Target, metal-sulfur cluster assembly factor from bacteria: MTKEKILQSLKKIVDPELGINIVDLGLIYKIDIDQKKKTVKVVMTLTTPFCPFNNYLIEQVKDTLNNFKFGKVNLQLTFDPPWDPEMMNSELKKKIKVNQSKIHESFKKPKRKKR

Starting nanobody (both chains numbered sequentially): DVQLVESGGGVVQPGGSLRLSCVASGYTVSNLILGWYRQAPGKEREKVAHINISGLTGYADSAKGRFTISRDESKNTVYLQMNSLRPEDTAAYYCRAFRLRLLVDYWGQGTLVTVSS

In silico complex, binder last:
Amino acid sequence: MTKEKILQSLKKIVDPELGINIVDLGLIYKIDIDQKKKTVKVVMTLTTPFCPFNNYLIEQVKDTLNNFKFGKVNLQLTFDPPWDPEMMNSELKKKIKVNQSKIHESFKKPKRKKR
Amino acid sequence: DVQLVESGGGVVQPGGSLRLSCVASGYTVSNLILGWYRQAPGKEREKVAHINISGLTGYADSAKGRFTISRDESKNTVYLQMNSLRPEDTAAYYCRAFRLRLLVDYWGQGTLVTVSS
């Protein structure tokens, strides 16, 4: 099996609170396949450790990996590094609404001294 | 709506320290993913550090071991403690707050840090 086929299958897993698949969110940190040993290791994170849907997402990843004919599946959950919004794919990041705090005009330019 | 105001920038010699503050209003910092970003003249804005809602922190390689992000819920403030400052740390520093469920970013106005002899 290829890493690309695994990623395409994982894209079917949607975070229920966000409505966004876990691959586009950037929750999959690493996929390592050993073809000779027929093993796979997946390193993943979650957007927060306290979400009630975390166990559901972990189980969906396990089930997806178990559908591939690997003899051993290793799923590692980590928060090192913790997820951050920069980990989302580029198209998803374009959908973020951005708000900039105003800078008062007097802070932009120092007052000019008259001579 | 969320407003962010940075402070604590200034001019410091190499090897010195500064603490940046970012006071948030309109929402509690414990429910935001918070970060510090910087932009040097002529360069793209880059992440320095972030802290998630559970208090876990992440750092850019350039900041690890020298900078510490933290928050104080009682003051609704996020901090960046910067130690062992170098001339390449010279930049405008921006506070970022992200509301995950809304996919909304908030940015502060920035505070200037200059590291020079």
């Amino acid at each position: 099996m290829t890493k690309e086929k695994i990623l395409q299958s994982l894209k079917k897993i949607v975070d229920p609170e966000l409505g966004i698949n876990i691959v586009d969110l950037g929750l999959i940190y690493k996929i390592d396949i050993d073809q000779k040993k027929k093993t796979v290791k997946v390193v993943m994170t979650l957007t927060t450790p306290f979400c009630p849907f975390n166990n559901y997402l972990i189980e969906q990843v396990k089930d997806t990996l178990n559908n591939f004919k690997f003899g051993k599946v290793n799923l590692q959950l980590t928060f090192d590094p913790p997820w951050d919004p920069e980990m989302m794919n580029s198209e998803l990041k374009k959908k973020i609404k951005v708000n900039q705090s105003k800078i008062h005009e007097s802070f932009k330019k120092p007052k000019r001294k008259k001579r | 709506d969320v407003q962010l105001v940075e402070s604590g920038g200034g001019v410091v010699q190499p090897g010195g320290s500064l603490r940046l503050s970012c006071v948030a209003s309109g929402y509690t910092v414990s429910n935001l993913i918070l970060g510090w970003y910087r932009q040097a003249p002529g360069k793209e804005r880059e992440k320095v550090a972030h802290i998630n809602i559970s208090g876990l922190t992440g750092y850019a390689d350039s900041a690890k071991g020298r900078f510490t992000i933290s928050r104080d819920e009682s003051k609704n403030t996020v901090y960046l403690q910067m130690n062992s400052l170098r001339p390449e740390d010279t930049a405008a520093y921006y506070c970022r707050a992200f509301r995950l469920r809304l996919l909304v970013d908030y940015w502060g106005q920035g505070t200037l840090v200059t590291v020079s002899s």

All structures and binding effects here were predicted by computation, and none was measured.

## Candidate 1

Replacing Ile53 to Leu, Arg101 to Glu and Val104 to Ala left the ranking about level, so the starting design remained the current lead. The pose shifted, and CDR3 position 101 lost its salt bridge to target Glu17. That the charge could be reversed without net cost suggested the bridge was dispensable here.

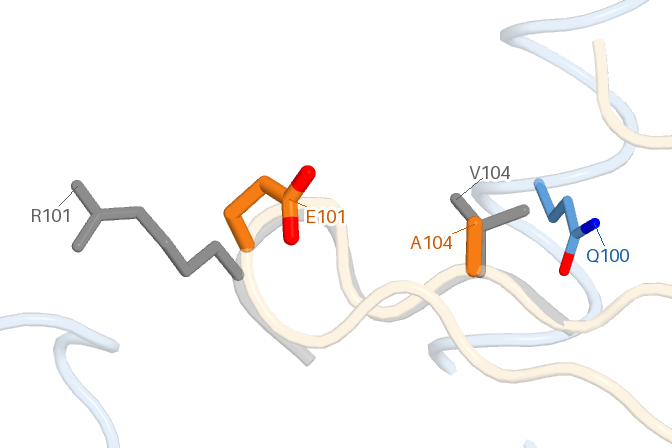
Val104 to Ala and Arg101 to Glu with target Gln100, the old binder overlaid on the new pose (old side chains gray, new orange, target blue). Throughout, dashed lines are the polar contacts of just the one model drawn; the discussion ignores those that don't recur across predictions.

## Candidate 2

Leu103 to Phe with Tyr106 to Asn, both in CDR3, was computed to be neutral and was not kept. Phe103 retained the backbone hydrogen bond to target Lys97 and reached a largely hydrophobic patch around Ile20, Met88 and Ile96. Asn106 gave up the tyrosine's packing against target Asn99, possibly cancelling a gain.

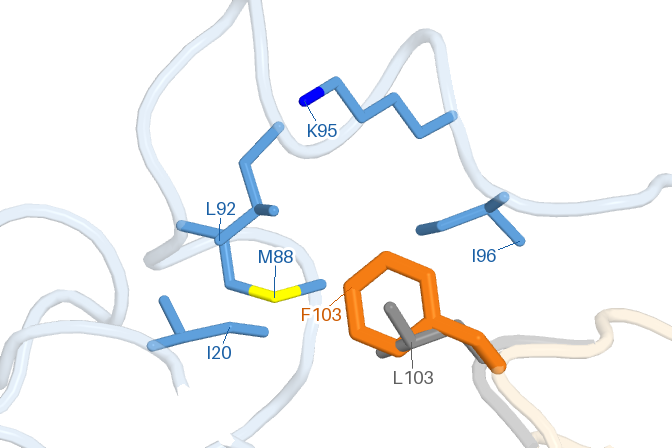
Leu103 to Phe with target Ile20, Met88, Leu92, Lys95 and Ile96.

## Candidate 3

Leu56 to Asn, Leu103 to Met and Asp105 to Ile together ranked higher and became the current lead. Met103 added contact with target Met88. Ile105 kept the backbone pairing with target Lys97 and Asn99, and plausibly suited the target's nonpolar Ile96 better than a charged aspartate had. In CDR2, Asn56 stayed against target Pro82 but left Phe79. No replacement could be credited separately.

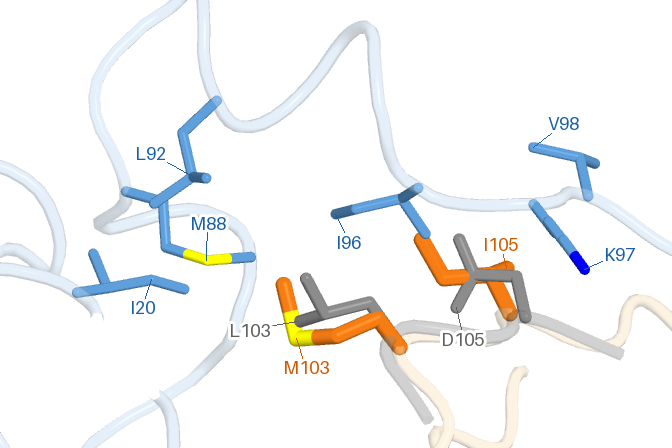
Asp105 to Ile and Leu103 to Met with target Met88, Ile96 and Lys97.

## Candidate 4

The combination of Asn56 to Met, Leu100 to Trp and Val104 to Leu was computed to be unfavorable. Met56 reached target Pro49 and Phe79, Trp100 added a hydrogen bond to target Thr47, and Leu104 lay against target Lys97 as valine had. These richer contacts did not explain the decline.

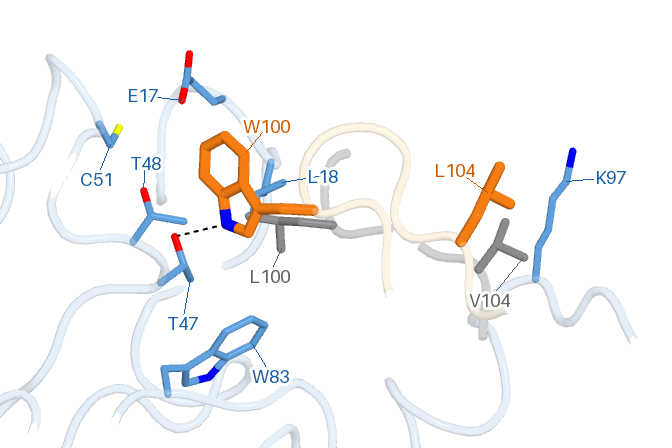
Leu100 to Trp and Val104 to Leu with target Leu18, Thr47, Trp83 and Lys97.

## Candidate 5

On its own, Ile33 to Phe in CDR1 ranked lower. The ring kept contact with target Trp83 and added Pro85, but the pose moved, breaking hydrogen bonds from binder Tyr37 to target Glu86 and from binder His50 to the target's Pro82 backbone. Phenylalanine was probably too bulky for this spot.

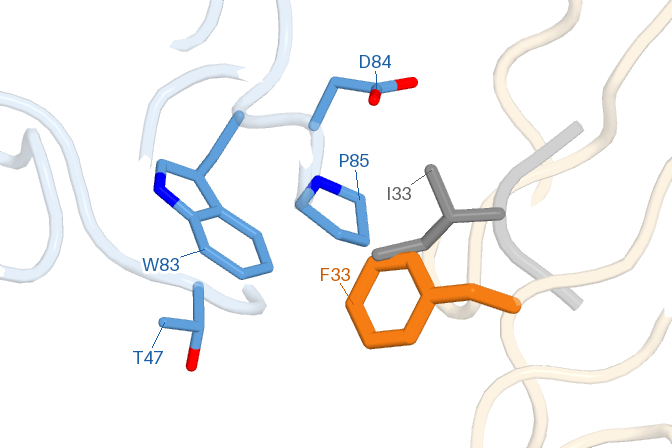
Ile33 to Phe with target Trp83 and Pro85.

## Candidate 6

Arg101 to Lys plus Met103 to Asp ranked far lower. The old residues had engaged target Glu17 and Met88, but the variant could not be placed reliably. Since lysine preserves the positive charge, a carboxylate facing the hydrophobic patch seemed the likelier cause.

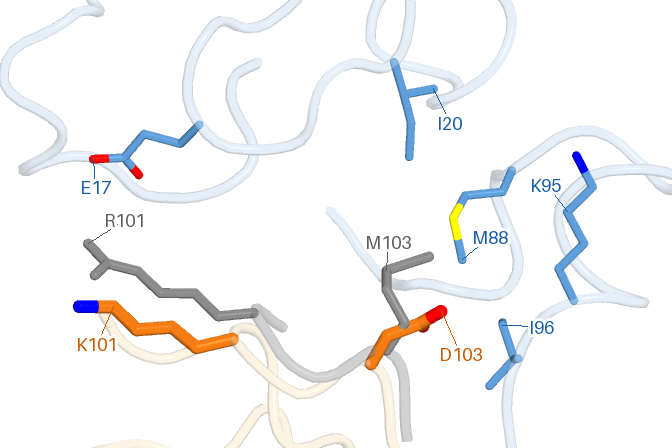
Met103 to Asp and Arg101 to Lys, overlaid on the earlier pose, with target Glu17 and Met88.

## Candidate 7

Ile33 to Glu, Met103 to Ile and Val104 to Trp were computed to be strongly unfavorable together. No dependable complex emerged. Putting a charge where Ile33 had met target Trp83 may have been costly, though the CDR3 replacements beside target Met88 and Lys97 could also have contributed.

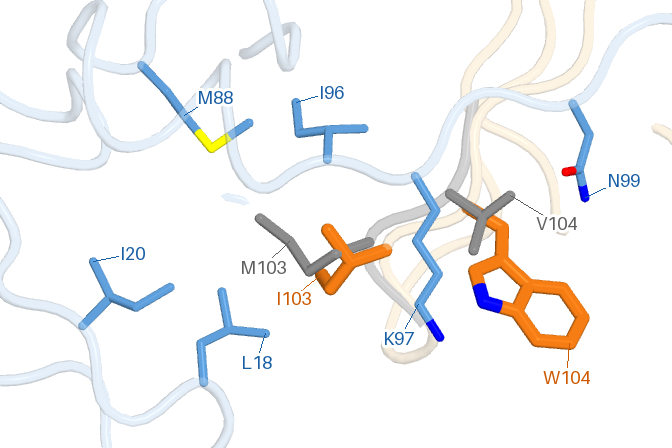
Met103 to Ile and Val104 to Trp, overlaid on the earlier pose, with target Met88, Ile96 and Lys97.

## Candidate 8

Ser54 to Gly with Gly58 to Ala, both in CDR2, was computed to be favorable, and the pair was carried forward. Gly54 largely withdrew from target Pro49 and Phe50, while the new methyl of Ala58 settled against target Pro82. Binder Asn56 also reached target Phe79. Added backbone freedom, the new packing, or both may have helped.

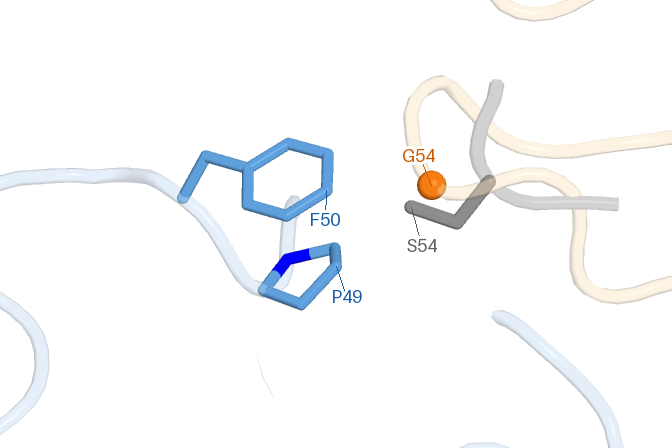
Ser54 to Gly with target Pro49 and Phe50.

## Candidate 9

Gly54 to Ala and Leu100 to Ile made little difference to the ranking and were not adopted. Ala54 restored packing against target Pro49 and Phe50, while Ile100 kept target Leu18 and Thr47 but lost Trp83. The effects were presumably small or offsetting.

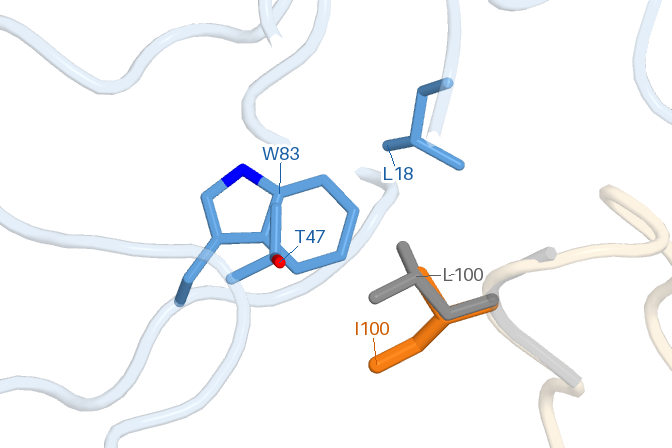
Leu100 to Ile with target Leu18, Thr47 and Trp83.

## Candidate 10

With Ile33 to Tyr and Gly54 to Val, the design ranked far lower. Tyr33 stayed on target Trp83 and hydrogen-bonded to the Thr47 backbone, and Val54 rested on target Pro49 and Phe50. These gains did not account for the drop, although candidate 5 also pointed to poor tolerance of a ring at position 33.

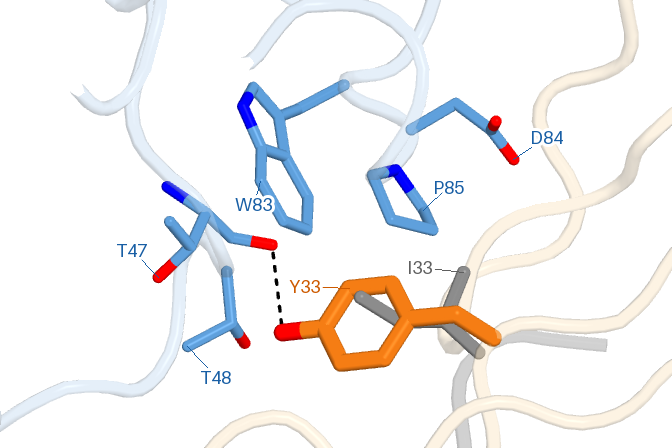
Ile33 to Tyr with target Thr47 and Trp83.

## Candidate 11

Ile105 to Ser alone was computed to be neutral, and isoleucine stayed. Serine lost the packing against target Ile96 but preserved the backbone hydrogen bonds to Lys97 and Asn99, while the binder's framework gained contacts with target Ser101. Main-chain pairing apparently mattered more here than a hydrophobic side chain.

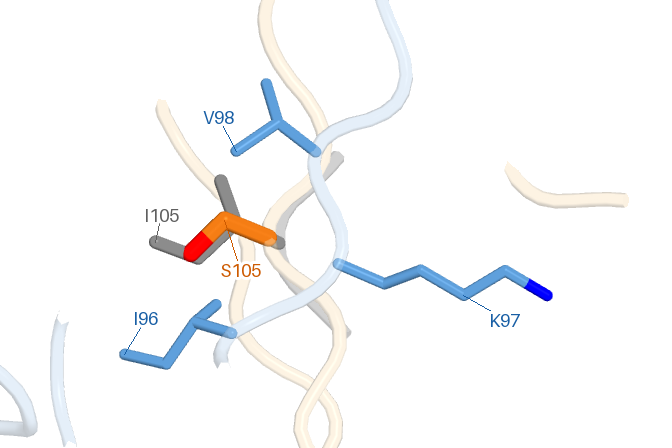
Ile105 to Ser with target Ile96, Lys97 and Val98.

## Candidate 12

Pairing Arg96 to Gln with Met103 to Phe was computed to be strongly unfavorable. In CDR3, Arg96 had formed a salt bridge with target Asp84 and lain against Pro85, whereas Gln96 made no lasting contact. Phe103 covered much the same patch as in candidate 2, where it was tolerated, so losing the arginine was the likelier cause.

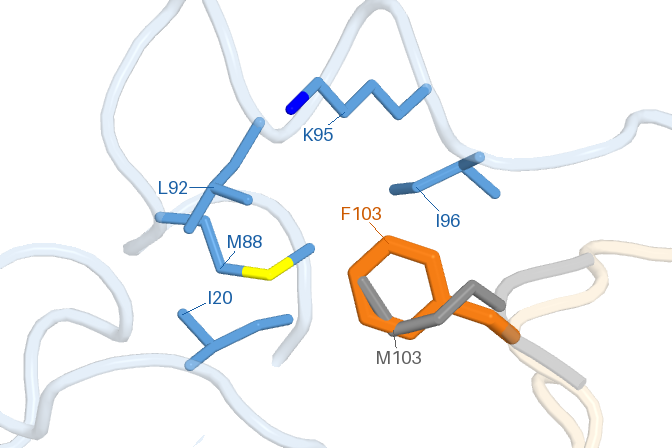
Met103 to Phe with target Ile20, Met88, Lys95 and Ile96.

## Candidate 13

Arg101 to Tyr and Ile105 to Lys ranked far below the current lead. The predicted pose was too uncertain to interpret. Earlier candidates had tolerated losing either the bridge to target Glu17 or the packing against target Ile96, so the incoming side chains, or the double loss, may have been responsible.

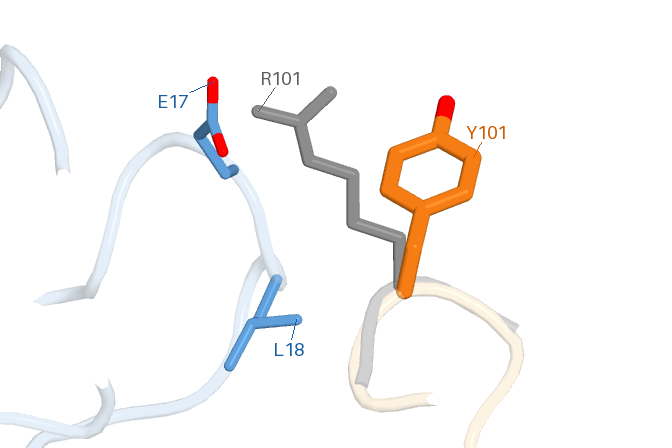
Arg101 to Tyr, overlaid on the earlier pose, with target Glu17 and Leu18.

## Candidate 14

The ranking hardly moved with Asn31 to Arg and Gly54 to Ala, and neither was kept. CDR1 position 31 had no stable contact before or after. As in candidate 9, Ala54 met target Pro49 and Phe50 while binder Asn56 lost target Phe79, perhaps an even trade.

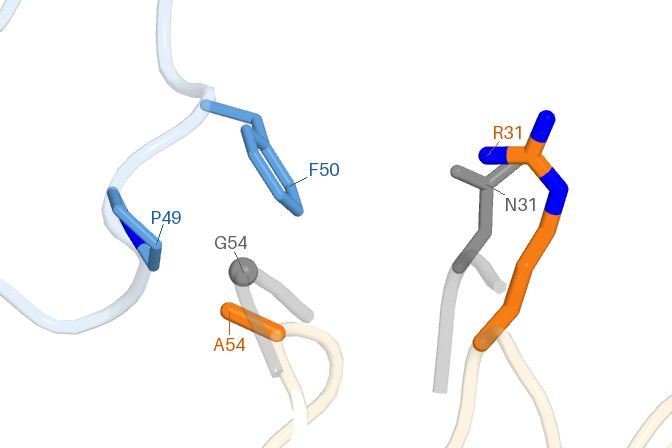
Gly54 to Ala and Asn31 to Arg with target Pro49 and Phe50.

## Candidate 15

Thr57 to Tyr with Phe98 to Ile ranked far lower. Position 57 only grazed target Pro82 either way. In CDR3, Phe98 had spanned target Trp83, Pro85 and Ile96, but isoleucine reached only Pro85. The pose shifted and binder Tyr37 lost target Glu86, suggesting that the broad ring had helped seat the nanobody.

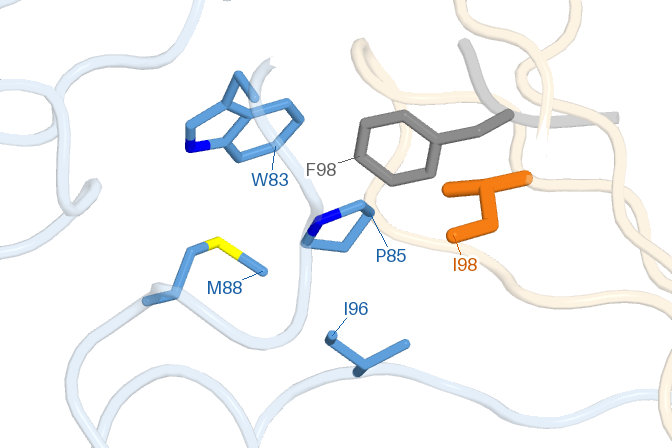
Phe98 to Ile with target Trp83, Pro85, Met88 and Ile96.

## Candidate 16

Together, Asn56 to Asp, Phe98 to Leu and Ile105 to Val were computed to be highly unfavorable. No trustworthy pose was found. Removing the ring from target Trp83 and Pro85 was again a plausible cause, but so was adding a charge near target Phe79 and Pro82.

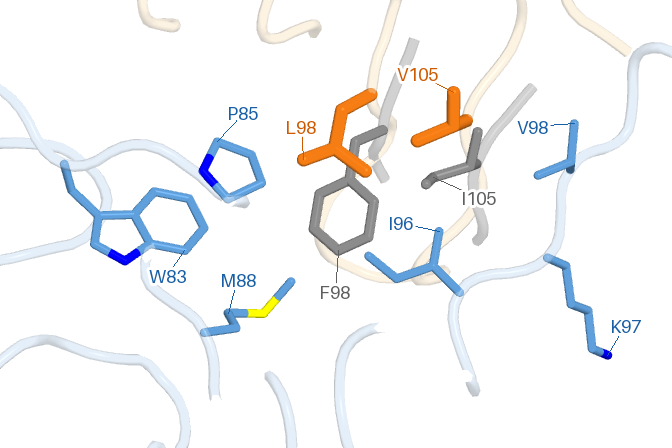
Ile105 to Val and Phe98 to Leu, overlaid on the earlier pose, with target Trp83, Pro85 and Ile96.

## Candidate 17

The single CDR2 replacement Ile53 to Gln ranked higher and joined the current lead. Isoleucine had simply rested on target Phe50. Glutamine kept that contact, added target Thr48 and hydrogen-bonded to the Thr47 backbone. Its longer, amide-tipped side chain probably suited a loop offering both nonpolar surface and an available backbone group.

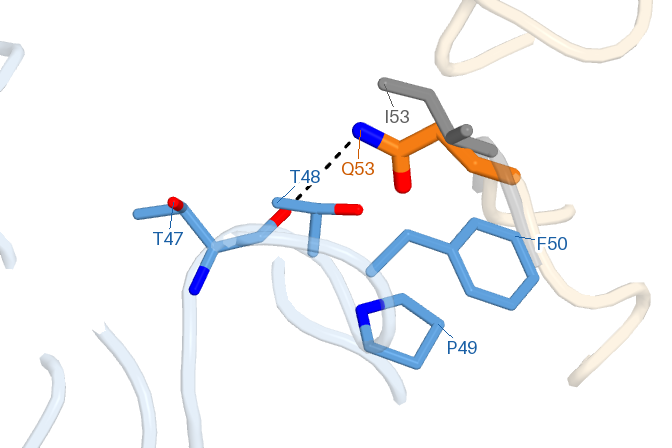
Ile53 to Gln with target Thr47, Thr48, Pro49 and Phe50.

## Candidate 18

Asn56 to Tyr plus Ala58 to Ile was computed to be unfavorable. Tyr56 added target Pro49, and Ile58 covered target Pro81 and Pro82 as alanine had. Binder His50 traded its hydrogen bond to target Pro82 for bonds to Trp83 and Asp84, and binder Lys47 lost its bridge to target Glu86. The extra bulk may have disturbed this polar network.

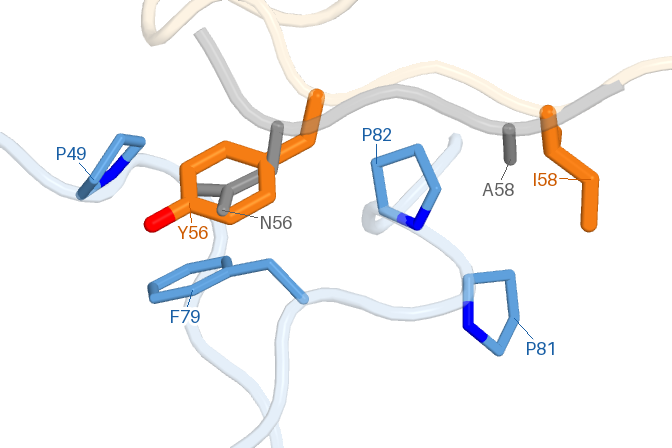
Asn56 to Tyr and Ala58 to Ile with target Pro49, Phe79, Pro81 and Pro82.

## The resulting design

Candidate 17 was best overall and ranked far higher than the start, with a confidently predicted interface. It carried Ile53 to Gln, Ser54 to Gly, Leu56 to Asn, Gly58 to Ala, Leu103 to Met and Asp105 to Ile.

Final sequence: DVQLVESGGGVVQPGGSLRLSCVASGYTVSNLILGWYRQAPGKEREKVAHINQGGNTAYADSAKGRFTISRDESKNTVYLQMNSLRPEDTAAYYCRAFRLRLMVIYWGQGTLVTVSS

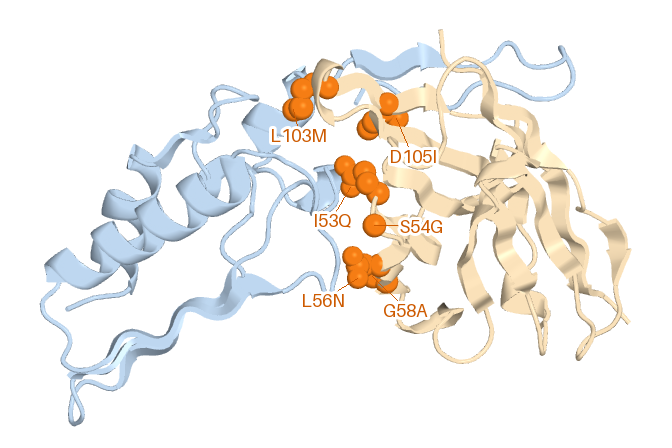
The final complex, target pale blue and binder pale orange, with side chains that differ from the start as orange spheres.

## What the predictions favored

The predictions favored a binder whose backbone at positions 103, 105 and 107 paired with target Lys97 through Ser101. Around target Trp83, they favored aromatic Phe98 and medium-sized aliphatic residues at binder positions 33 and 100. The target's Met88 patch accepted methionine, leucine or phenylalanine at 103. Acidic target Asp84 and Glu86 were matched by the binder's positive Arg96 and Lys47 and its hydrogen-bonding Tyr37. In CDR2, the preference was for glutamine at 53, the only gain traced to a single replacement, with compact residues at 54, 56 and 58.

The predictions argued against a ring at 33. Less certainly, because these changes came in combinations, they disfavored losing Arg96 or Phe98, enlarging 56, or placing an acid at 33 or 103. Extra contacts alone did not reliably improve predicted binding.